The binder covers a patch on the antitoxin Xre/MbcA/ParS-like toxin-binding domain-containing protein from Gammaproteobacteria. This surface spans a loop near the N-terminus, the helix that follows it, and nearby helical and loop segments. The binder is an antibody Fv with two chains, VH and VL, and numbering is sequential along each chain.

Target: MLSAQASPTSHLKTKEDRLSAAAILNFFGMTEEWGIDSTDQIIILGPLPQGCFQDMKNFAEGKHSEPAKLSKDTLERISYIMGIYKALNILLPNARRAAEWIRKSNSAVLFDGKSALDLMLQGDTDDFANIRRYLDAERGL

Starting design: VH: EVQLQESGAELVRPGTSVKMSCKAAGYTFTSYDMGWVKQRPGHGLEWIGDIFPEKGTANYNEKFKGKATLTADTSSSTAYMQLSSLTSEDSALYYCARSGDTSIFHYDYWGQGTLVTVSA VL: DIVMTQSPASLSASVGETVTITCRASENVLFILTWYQQKQGKSPQLLVYNAKKLAEGVPSRFSGSGSGTQFSLKINSLQPEDFGSYYCQHYGNDTWTFGTGTKLEIK

The two are predicted to dock like this:
Amino acid sequence: MLSAQASPTSHLKTKEDRLSAAAILNFFGMTEEWGIDSTDQIIILGPLPQGCFQDMKNFAEGKHSEPAKLSKDTLERISYIMGIYKALNILLPNARRAAEWIRKSNSAVLFDGKSALDLMLQGDTDDFANIRRYLDAERGL
Amino acid sequence: EVQLQESGAELVRPGTSVKMSCKAAGYTFTSYDMGWVKQRPGHGLEWIGDIFPEKGTANYNEKFKGKATLTADTSSSTAYMQLSSLTSEDSALYYCARSGDTSIFHYDYWGQGTLVTVSA
Amino acid sequence: DIVMTQSPASLSASVGETVTITCRASENVLFILTWYQQKQGKSPQLLVYNAKKLAEGVPSRFSGSGSGTQFSLKINSLQPEDFGSYYCQHYGNDTWTFGTGTKLEIK
């Protein structure tokens, strides 16, 4: 019977499945709003198993009903990006201004003339964390 | 074709219980969560809870714990909701809804609703 | 618990007009935001998911926007079949939360 076989359906069976699903949907929502293309999205996510990026993209587009399972490193990267996104939502009036800020050269010591996007593309999770801390300081945290 | 057929309208007295059904067709019943949603005129949509039919495990909105009981019969592909200790506040239209296939954070198919009227 | 507040609670508009309704979340929900349309006497129907993605078969005159705590549903060139109620919804922490609803009446 079809119902007795594995189903790739919408039911998420574990907390980790739900965490990965939310992370994937939010990652593409945030980076697409910032105008970041697939080449840069792949760099930002760090090392992925073969085919994992396309599986993530297919899930976010509704072509797969089950999310790719994400490594702890990938989830951590997305978590920093979520924090950066949330901080920019507070500091800037709209998504267009946030996307501009992401690409804008910044003379503050952390950036040294690079943009936040330039730092994200270096591929080190410390860079994501440092951007997050910079933005938290700008909020007075 | 996914279809959710709910049971007919109920006219019941305060203090009693009512049990309504939601028969699923056109998909693998055991593989999707089934949600239940209350709608009173002027009060919009209110989530009651959901059930995973394969295991019979239910989650409830805290507001409806003790009021609603969700069950499922996998052999008949039917989800049930029982409301207990009925009051006039329970008079509402009650929907069953299936969790989404394309994004798991919405309901993609809804039943037609079961009208419950609690009348003294 | 998260609260989803829609505005306006109701509005009237003529066929051909453009309307925008909003949904405010009490917490940042990023992009996990859904819109439903409910026509008079009918069950709700999925309209927009993941804040901005149109469900299958939804006309392109509908668009969702926003993220975080503020979201909008825009209906360009309003048609007679568009009147009814609209609800936003979020899923998080194993709970489903619906917005307060917006009733759209055609003048």
């Amino acid at each position: 019977m079809l119902s007795a076989q594995a189903s790739p359906t919408s039911h998420l069976k574990t907390k980790e499945d739900r965490l990965s699903a939310a992370a994937i949907l939010n990652f593409f929502g945030m980076t697409e709003e910032w105008g970041i293309d697939s080449t840069d999205q792949i760099i930002i996510l760090g090392p992925l198993p073969q085919g994992c990026f396309q599986d993530m993209k297919n899930f976010a587009e509704g072509k797969h009903s089950e999310p790719a399972k994400l490594s702890k490193d990938t989830l951590e990267r997305i978590s920093y990006i979520m924090g950066i996104y949330k901080a920019l939502n507070i500091l800037l009036p709209n998504a267009r201004r946030a996307a501009e800020w992401i690409r804008k050269s910044n003379s503050a010591v952390l950036f040294d003339g690079k943009s936040a996007l330039d730092l994200m593309l270096q591929g080190d999770t410390d860079d994501f964390a440092n951007i997050r801390r910079y933005l938290d300081a700008e909020r007075g945290l | 074709e996914v279809q959710l057929q709910e049971s007919g309208a109920e006219l019941v007295r305060p203090g009693t219980s009512v049990k309504m059904s939601c028969k699923a067709a056109g998909y693998t019943f055991t593989s999707y969560d089934m949600g239940w949603v209350k709608q009173r005129p002027g009060h919009g949509l209110e989530w009651i809870g959901d059930i995973f039919p394969e295991k019979g495990t239910a989650n409830y909105n805290e507001k409806f714990k003790g009021k609603a009981t969700l069950t499922a019969d996998t052999s008949s592909s039917t989800a049930y909701m029982q409301l207990s200790s009925l009051t006039s506040e329970d008079s509402a239209l009650y929907y069953c809804a299936r969790s989404g296939d394309t994004s798991i954070f919405h309901y993609d198919y809804w039943g037609q609703g079961t009208l419950v009227t609690v009348s003294a | 618990d998260i609260v989803m507040t829609q505005s306006p609670a109701s509005l009237s508009a003529s066929v051909g007009e453009t309307v925008t309704i909003t949904c405010r979340a009490s917490e940042n929900v990023l992009f996990i935001l859904t819109w439903y349309q409910q026509k008079q006497g009918k069950s709700p129907q999925l309209l927009v998911y993941n804040a901005k993605k149109l469900a299958e078969g939804v006309p392109s005159r509908f668009s969702g926007s926003g993220s975080g705590t503020q979201f909008s549903l825009k209906i360009n060139s309003l048609q007679p079949e568009d009147f009814g109620s609209y609800y936003c919804q979020h899923y998080g922490n194993d709970t489903w939360t619906f917005g307060t609803g917006t009733k759209l009446e055609i003048k």

All structures and binding outcomes here are predictions from modeled interfaces, not measurements. Each variant is built on and compared with the reference, the best design so far.

At the start, VH meets target T9 to L12 and the helix face at A21, A22 and L25. VL covers target L25, N26, G29, M30, M82, Y85 and K86, and VL D94 pairs with target R18.

## Variant 1

What does VL N50→F do?

Result: Predicted affinity falls. Both side chains rest against target L25, so the ring finds no new partner. Elsewhere, VH I104 loses target A21, while VH F52 gains target K13 and VL Y91 hydrogen-bonds to target R18. These mixed changes do not clearly explain the drop.

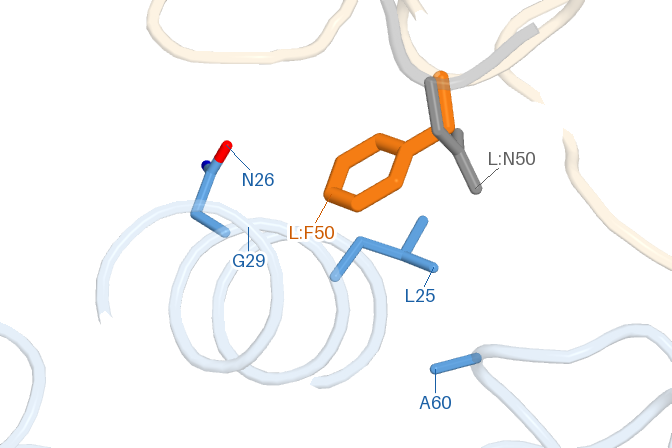
VL N50→F near target L25, N26, G29 and A60, with the old side chain gray, the new one orange and target residues blue. Dashes in these pictures mark polar contacts in a single prediction; some don't hold up in repeat predictions, and the text doesn't count them.

## Variant 2

How does VH S103→D / VL F31→Y / VL Y91→H fare?

Result: It ranks far lower, and cannot be placed reliably on the target. In the reference, VL F31 lies against target G29, M30 and Y85, while VH S103 and VL Y91 only graze target L25 and R18. A hydroxyl or charge may suit those largely nonpolar surroundings poorly, but no swap is isolated.

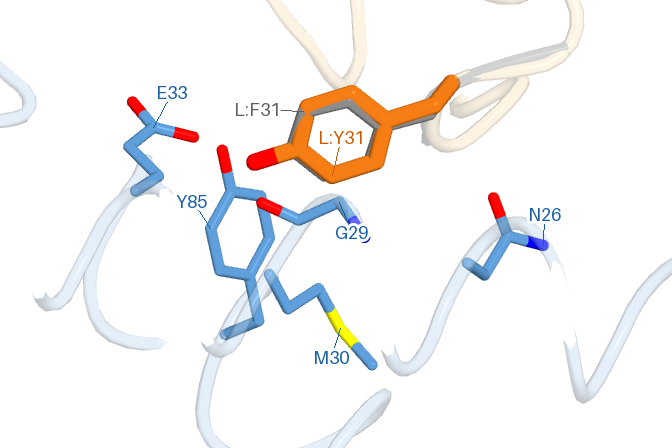
VL F31→Y, laid onto the reference pose, near target G29, M30 and Y85.

## Variant 3

What follows from VH S31→D / VH G100→S?

Result: Predicted affinity rises, making this the reference. VH position 31 trades packing against target T9 for a faint touch on K13, and VH position 100 loses its backbone hydrogen bond to target S10. VL Y91 gains a hydrogen bond to target R18, but it did so in variant 1 too, so the contacts leave the gain unexplained.

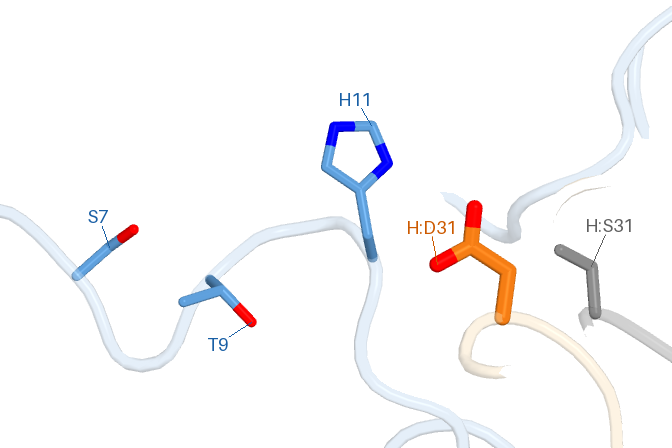
VH S31→D near target S7, T9 and H11.

## Variant 4

How does VH F52→W / VL L30→Y / VL F31→S compare?

Result: It is predicted to bind far more weakly, with no dependable pose. VH F52 had contacted target K13, and VL L30 had nestled among target N26, M82, Y85 and K86. Serine cannot cover the surface that the VL F31 ring did, a plausible cost, though either enlarged side chain could also interfere.

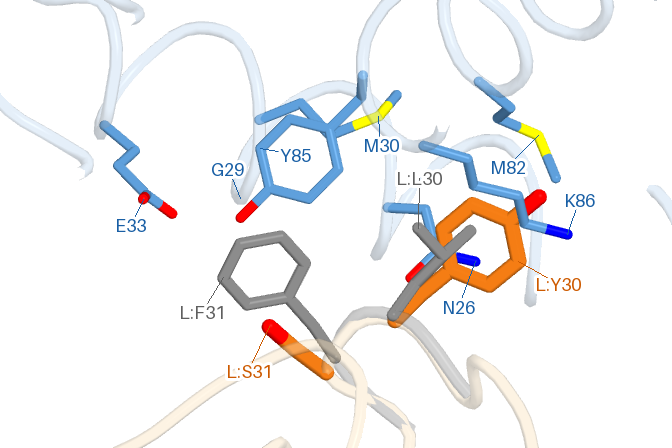
VL L30→Y / VL F31→S, laid onto the reference pose, near target N26, M30, M82 and Y85.

## Variant 5

What is the effect of VH I104→L / VH F105→W / VL Y91→G?

Result: The set is predicted to be strongly deleterious, and its placement is uncertain. All three original residues grip one target helix: VH I104 at R18 and A21, VH F105 at A21, A22 and L25, and VL Y91 at R18. Tryptophan may crowd the alanines, while glycine removes the hydrogen-bonding side chain.

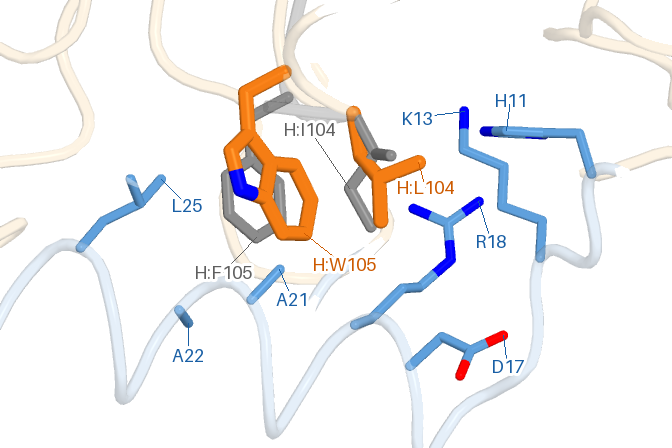
VH I104→L / VH F105→W near target R18, A21, A22 and L25.

## Variant 6

Where does VH I104→P / VL L30→G rank?

Result: It ranks lower. The pose shifts, and VH P104 meets target L12 and F59 instead of R18 and A21. VL G30 only brushes target N26, giving up M82, Y85 and K86, and VH D33 loses a salt bridge to target R18. Emptying the leucine's site is a likely cost, which leaves proline's effect unknown.

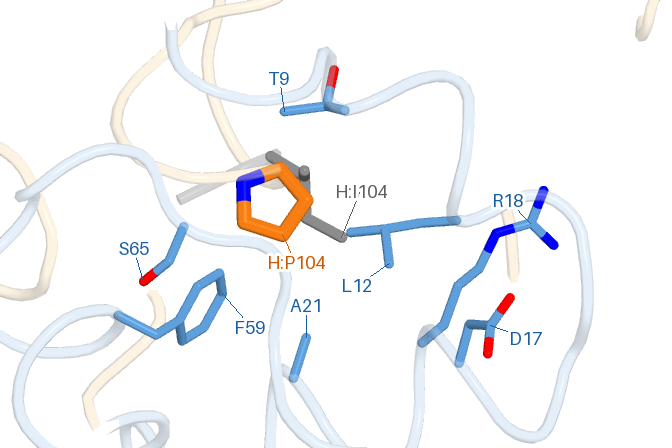
VH I104→P near target L12, R18, A21 and F59.

## Variant 7

What happens with VL L30→F / VL T95→V / VL W96→F?

Result: The combination is predicted to be neutral, so the reference stays. VL F30 keeps target N26, M82 and Y85 and exchanges K86 for M30. VL positions 95 and 96 make no lasting target contact before or after. The swaps could each be harmless, or could cancel.

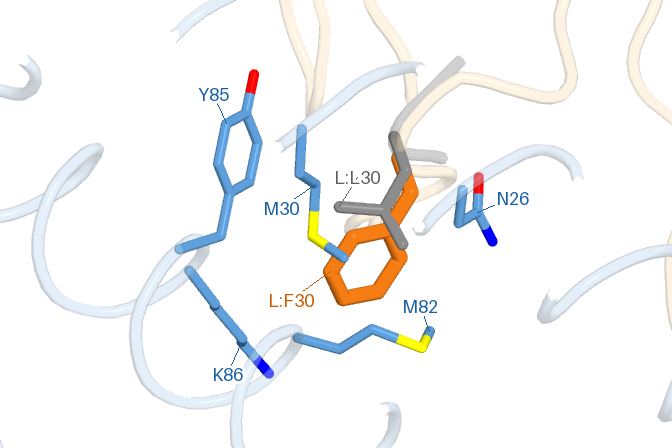
VL L30→F near target N26, M30, M82, Y85 and K86.

## Variant 8

How does VH F52→G / VH S103→W / VL Y91→V affect the model?

Result: Predicted affinity falls. VH W103 lies across target L25, F59, A60 and G62, where serine made only glancing contact. However, VH G52 lets go of target K13, and VL V91 loses both packing and hydrogen bonding with target R18. Those losses may outweigh any benefit from the tryptophan.

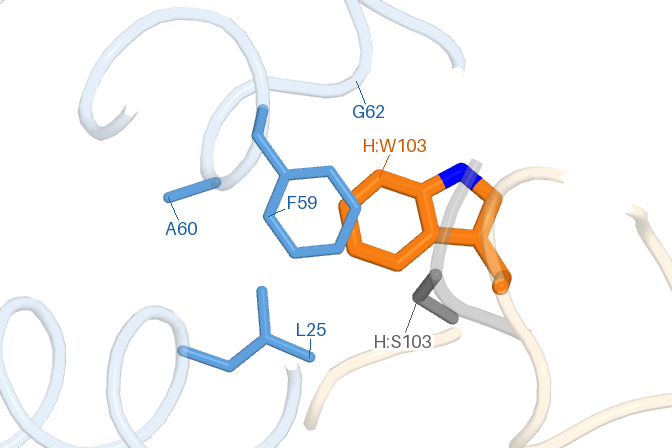
VH S103→W near target L25, F59, A60 and G62.

## Variant 9

What does VL L30→F do alone?

Result: It is predicted to bind more tightly and becomes the reference. The ring again reaches target M30 alongside N26, M82 and Y85, and probably fills this methionine-lined site better than leucine. A salt bridge forms between VL K52 and target E33, while that between VH D33 and target R18 goes. The two other swaps in variant 7 apparently offset the gain, despite lying off the interface.

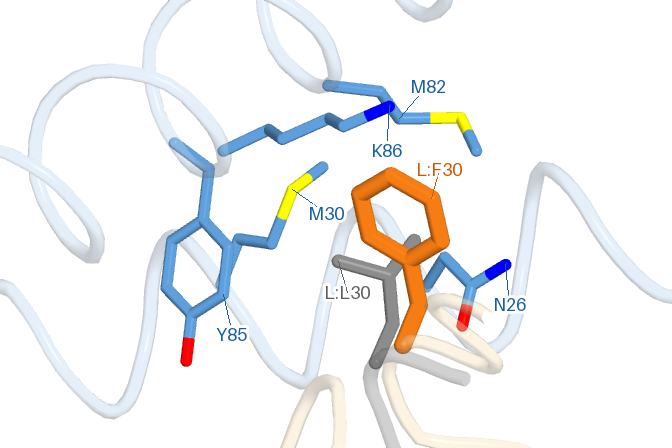
VL L30→F beside target N26, M30, M82, Y85 and K86.

## Variant 10

What comes of VH D31→Y / VH F52→L / VL N50→I?

Result: Predicted affinity holds about level, and the reference stays. VH Y31 gains a backbone hydrogen bond to target T9, VH position 52 switches from target H11 to K13, and VL I50 remains against target L25. VH D33 regains target R18, but VH contacts with target H64 and the VL bridge to target E33 disappear, suggesting an even trade.

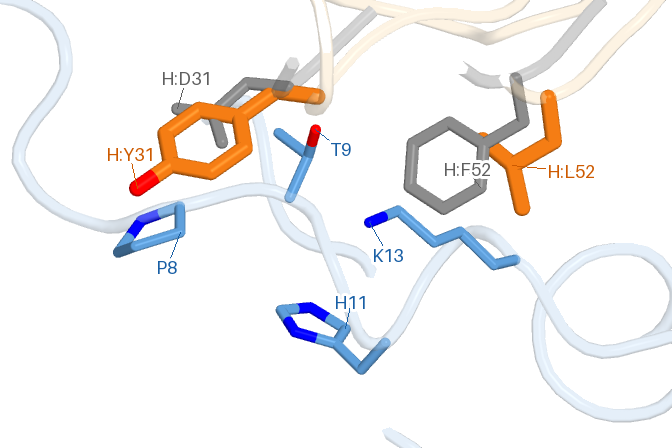
VH D31→Y / VH F52→L near target P8, T9, H11 and K13.

## Variant 11

What is the outcome of VL N93→D?

Result: The swap is predicted to be neutral and is not kept. Neither side chain holds a contact with the target, so the added charge seems to have no partner.

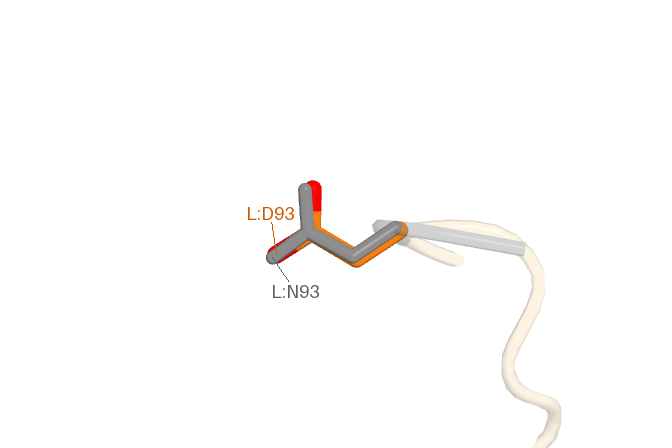
VL N93→D, with no target residue close enough to draw.

## Variant 12

How does VL F31→Q / VL I32→A perform?

Result: Predicted affinity falls sharply, and no trustworthy pose emerges. VL F31 had covered target G29, M30 and Y85, with its backbone bonded to N26, and VL I32 had pressed against target L25 and N26. A polar side chain and a short one probably strip away much of this hydrophobic contact.

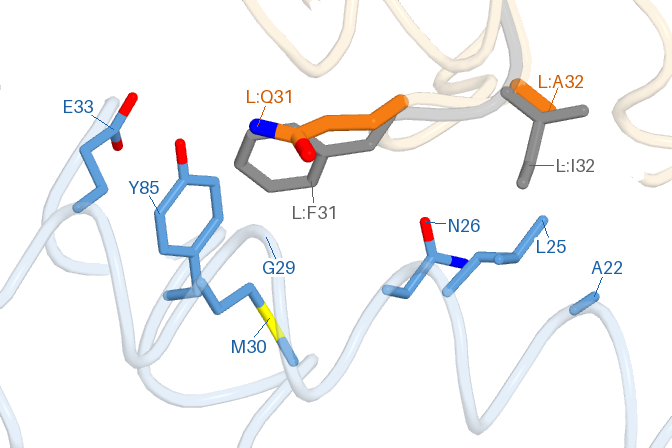
VL F31→Q / VL I32→A, laid onto the reference pose, near target L25, N26, M30 and Y85.

## Variant 13

What about VH D31→H / VH I104→L / VL D94→W?

Result: This variant ranks lower. VH H31 gains a backbone hydrogen bond to target T9, VH L104 adds target F59 to L12, and VH D33 regains target R18. VL W94 leans on target K15 and R18 but forfeits the aspartate's salt bridge to R18. Losing an acid beside two basic residues may be the cost.

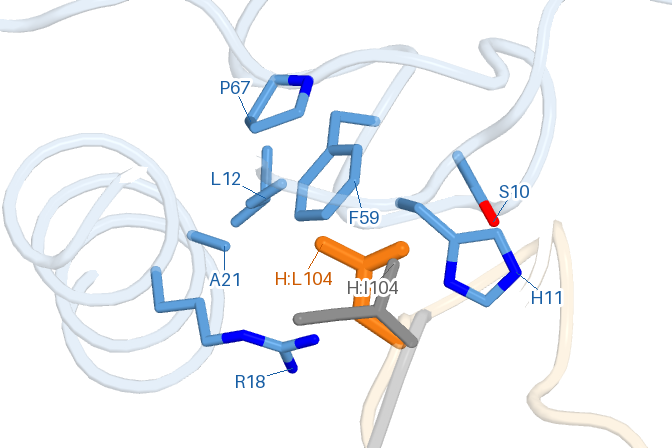
VH I104→L near target L12, R18, A21 and F59.

## Variant 14

What does VH H106→F change?

Result: It ranks about the same and is not carried forward. Neither ring steadily engages the target, and the loss of a hydrogen bond between VH D101 and target H64 appears to matter little.

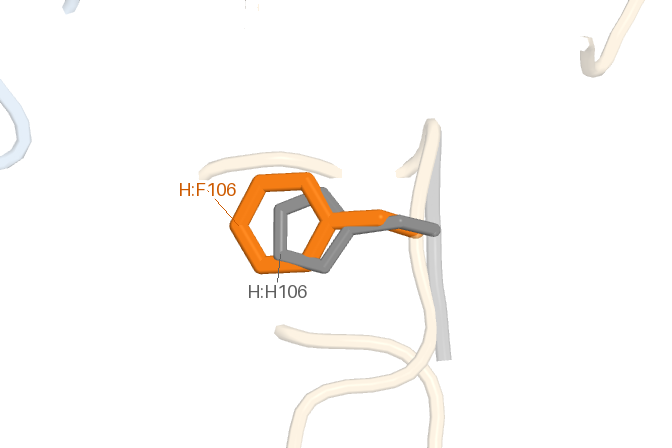
VH H106→F, with no target residue within drawing range.

## Variant 15

How does VH F52→D / VH S99→L / VH I104→P fare?

Result: The trio is predicted to be beneficial and becomes the reference. VH D52 forms a salt bridge with target K13, where phenylalanine had touched H11. VH P104 extends isoleucine's contact with target L12 to R18, A21 and F59, and VH L99 newly grazes target T9 and R18.

VH D33 and F105 also gain target R18, and the VH S100 backbone bonds to target T9, though contacts with target H64 and E33 are lost. Charge pairing and a snugger loop may both contribute. Proline at VH 104 evidently can work in a different combination from variant 6.

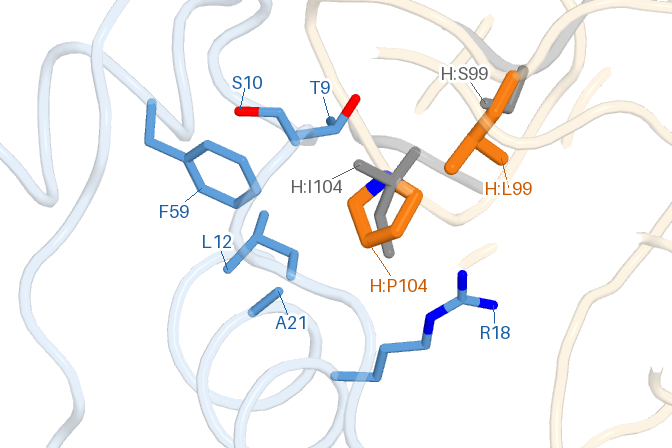
VH S99→L / VH I104→P near target T9, L12, R18, A21 and F59.

## Variant 16

What follows from VH D101→S / VL F31→L / VL Y91→W?

Result: It is predicted to bind much more weakly. VL L31 retains target N26, G29 and M30 but loses Y85. VL W91 stays against target R18 without the hydrogen bond, and VH position 101 remains peripheral. VL F30 also loses target M30. The two VL swaps are the likelier causes, although neither is isolated.

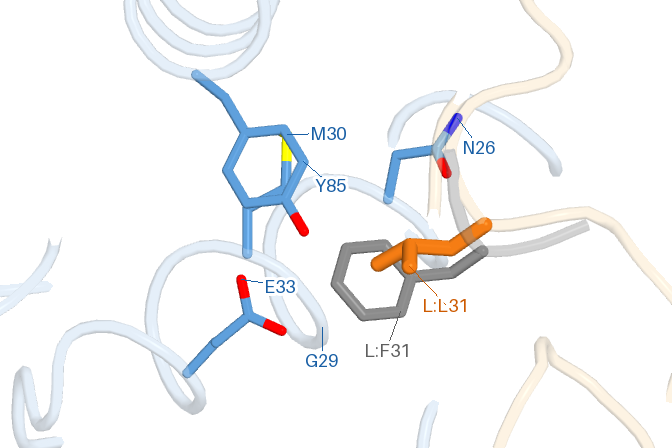
VL F31→L near target N26, G29, M30 and Y85.

## Variant 17

Where does VH D52→E / VH D101→R / VL F30→M rank?

Result: It ranks lower. VH E52 keeps the salt bridge to target K13 but not the packing, and VH R101 hydrogen-bonds to target S65. VL M30 keeps the ring's partners and adds target K86. The pose shifts, and VH S100 loses its bond to target T9. The shift may matter, but the contacts single out no cause.

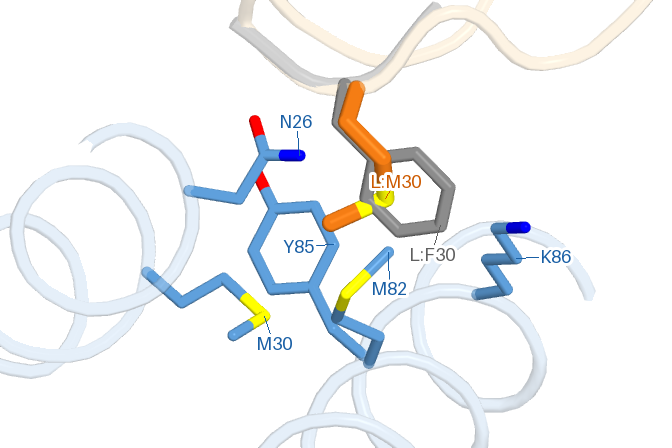
VL F30→M near target N26, M30, M82, Y85 and K86.

## The resulting design

Variant 15 is the best overall and ranks far higher than the start, with a confidently modeled interface. It carries VH S31→D / F52→D / S99→L / G100→S / I104→P and VL L30→F.

Final design: VH: EVQLQESGAELVRPGTSVKMSCKAAGYTFTDYDMGWVKQRPGHGLEWIGDIDPEKGTANYNEKFKGKATLTADTSSSTAYMQLSSLTSEDSALYYCARLSDTSPFHYDYWGQGTLVTVSA VL: DIVMTQSPASLSASVGETVTITCRASENVFFILTWYQQKQGKSPQLLVYNAKKLAEGVPSRFSGSGSGTQFSLKINSLQPEDFGSYYCQHYGNDTWTFGTGTKLEIK

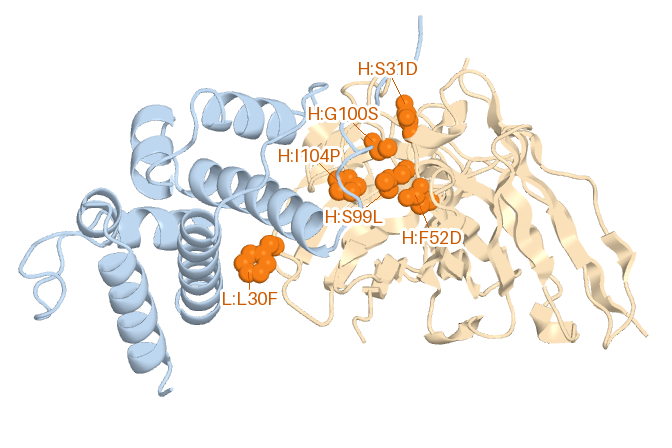
The whole final complex, with the target pale blue, the binder pale orange and side chains that differ from the start as orange spheres.

## What the target wants

The predictions favor hydrophobic cover from target L25 to Y85's helix. Phenylalanine at VL 30, against target M30, M82 and Y85, is the one gain traced to a single swap. Beside it, they favor keeping VL F31 and I32. Every variant replacing VL F31 ranks far lower, though each carries other swaps.

On the VH side, the favored design sets compact P104 among target L12, R18, A21 and F59, and aromatic F105 over target A21, A22 and L25. Acids face the target's basic residues: VH D33 pairs with K13 and R18, VH D52 with K13, and VL D94 with K15. VL Y91 hydrogen-bonds to target R18, and every combination replacing it ranks lower.

The predictions argue against shrinking the hydrophobic side chains at VL 30 to 32, removing the VL Y91 hydroxyl or the VL D94 charge, and placing phenylalanine at VL 50. They show no benefit from the off-interface swaps at VL 93 and VH 106.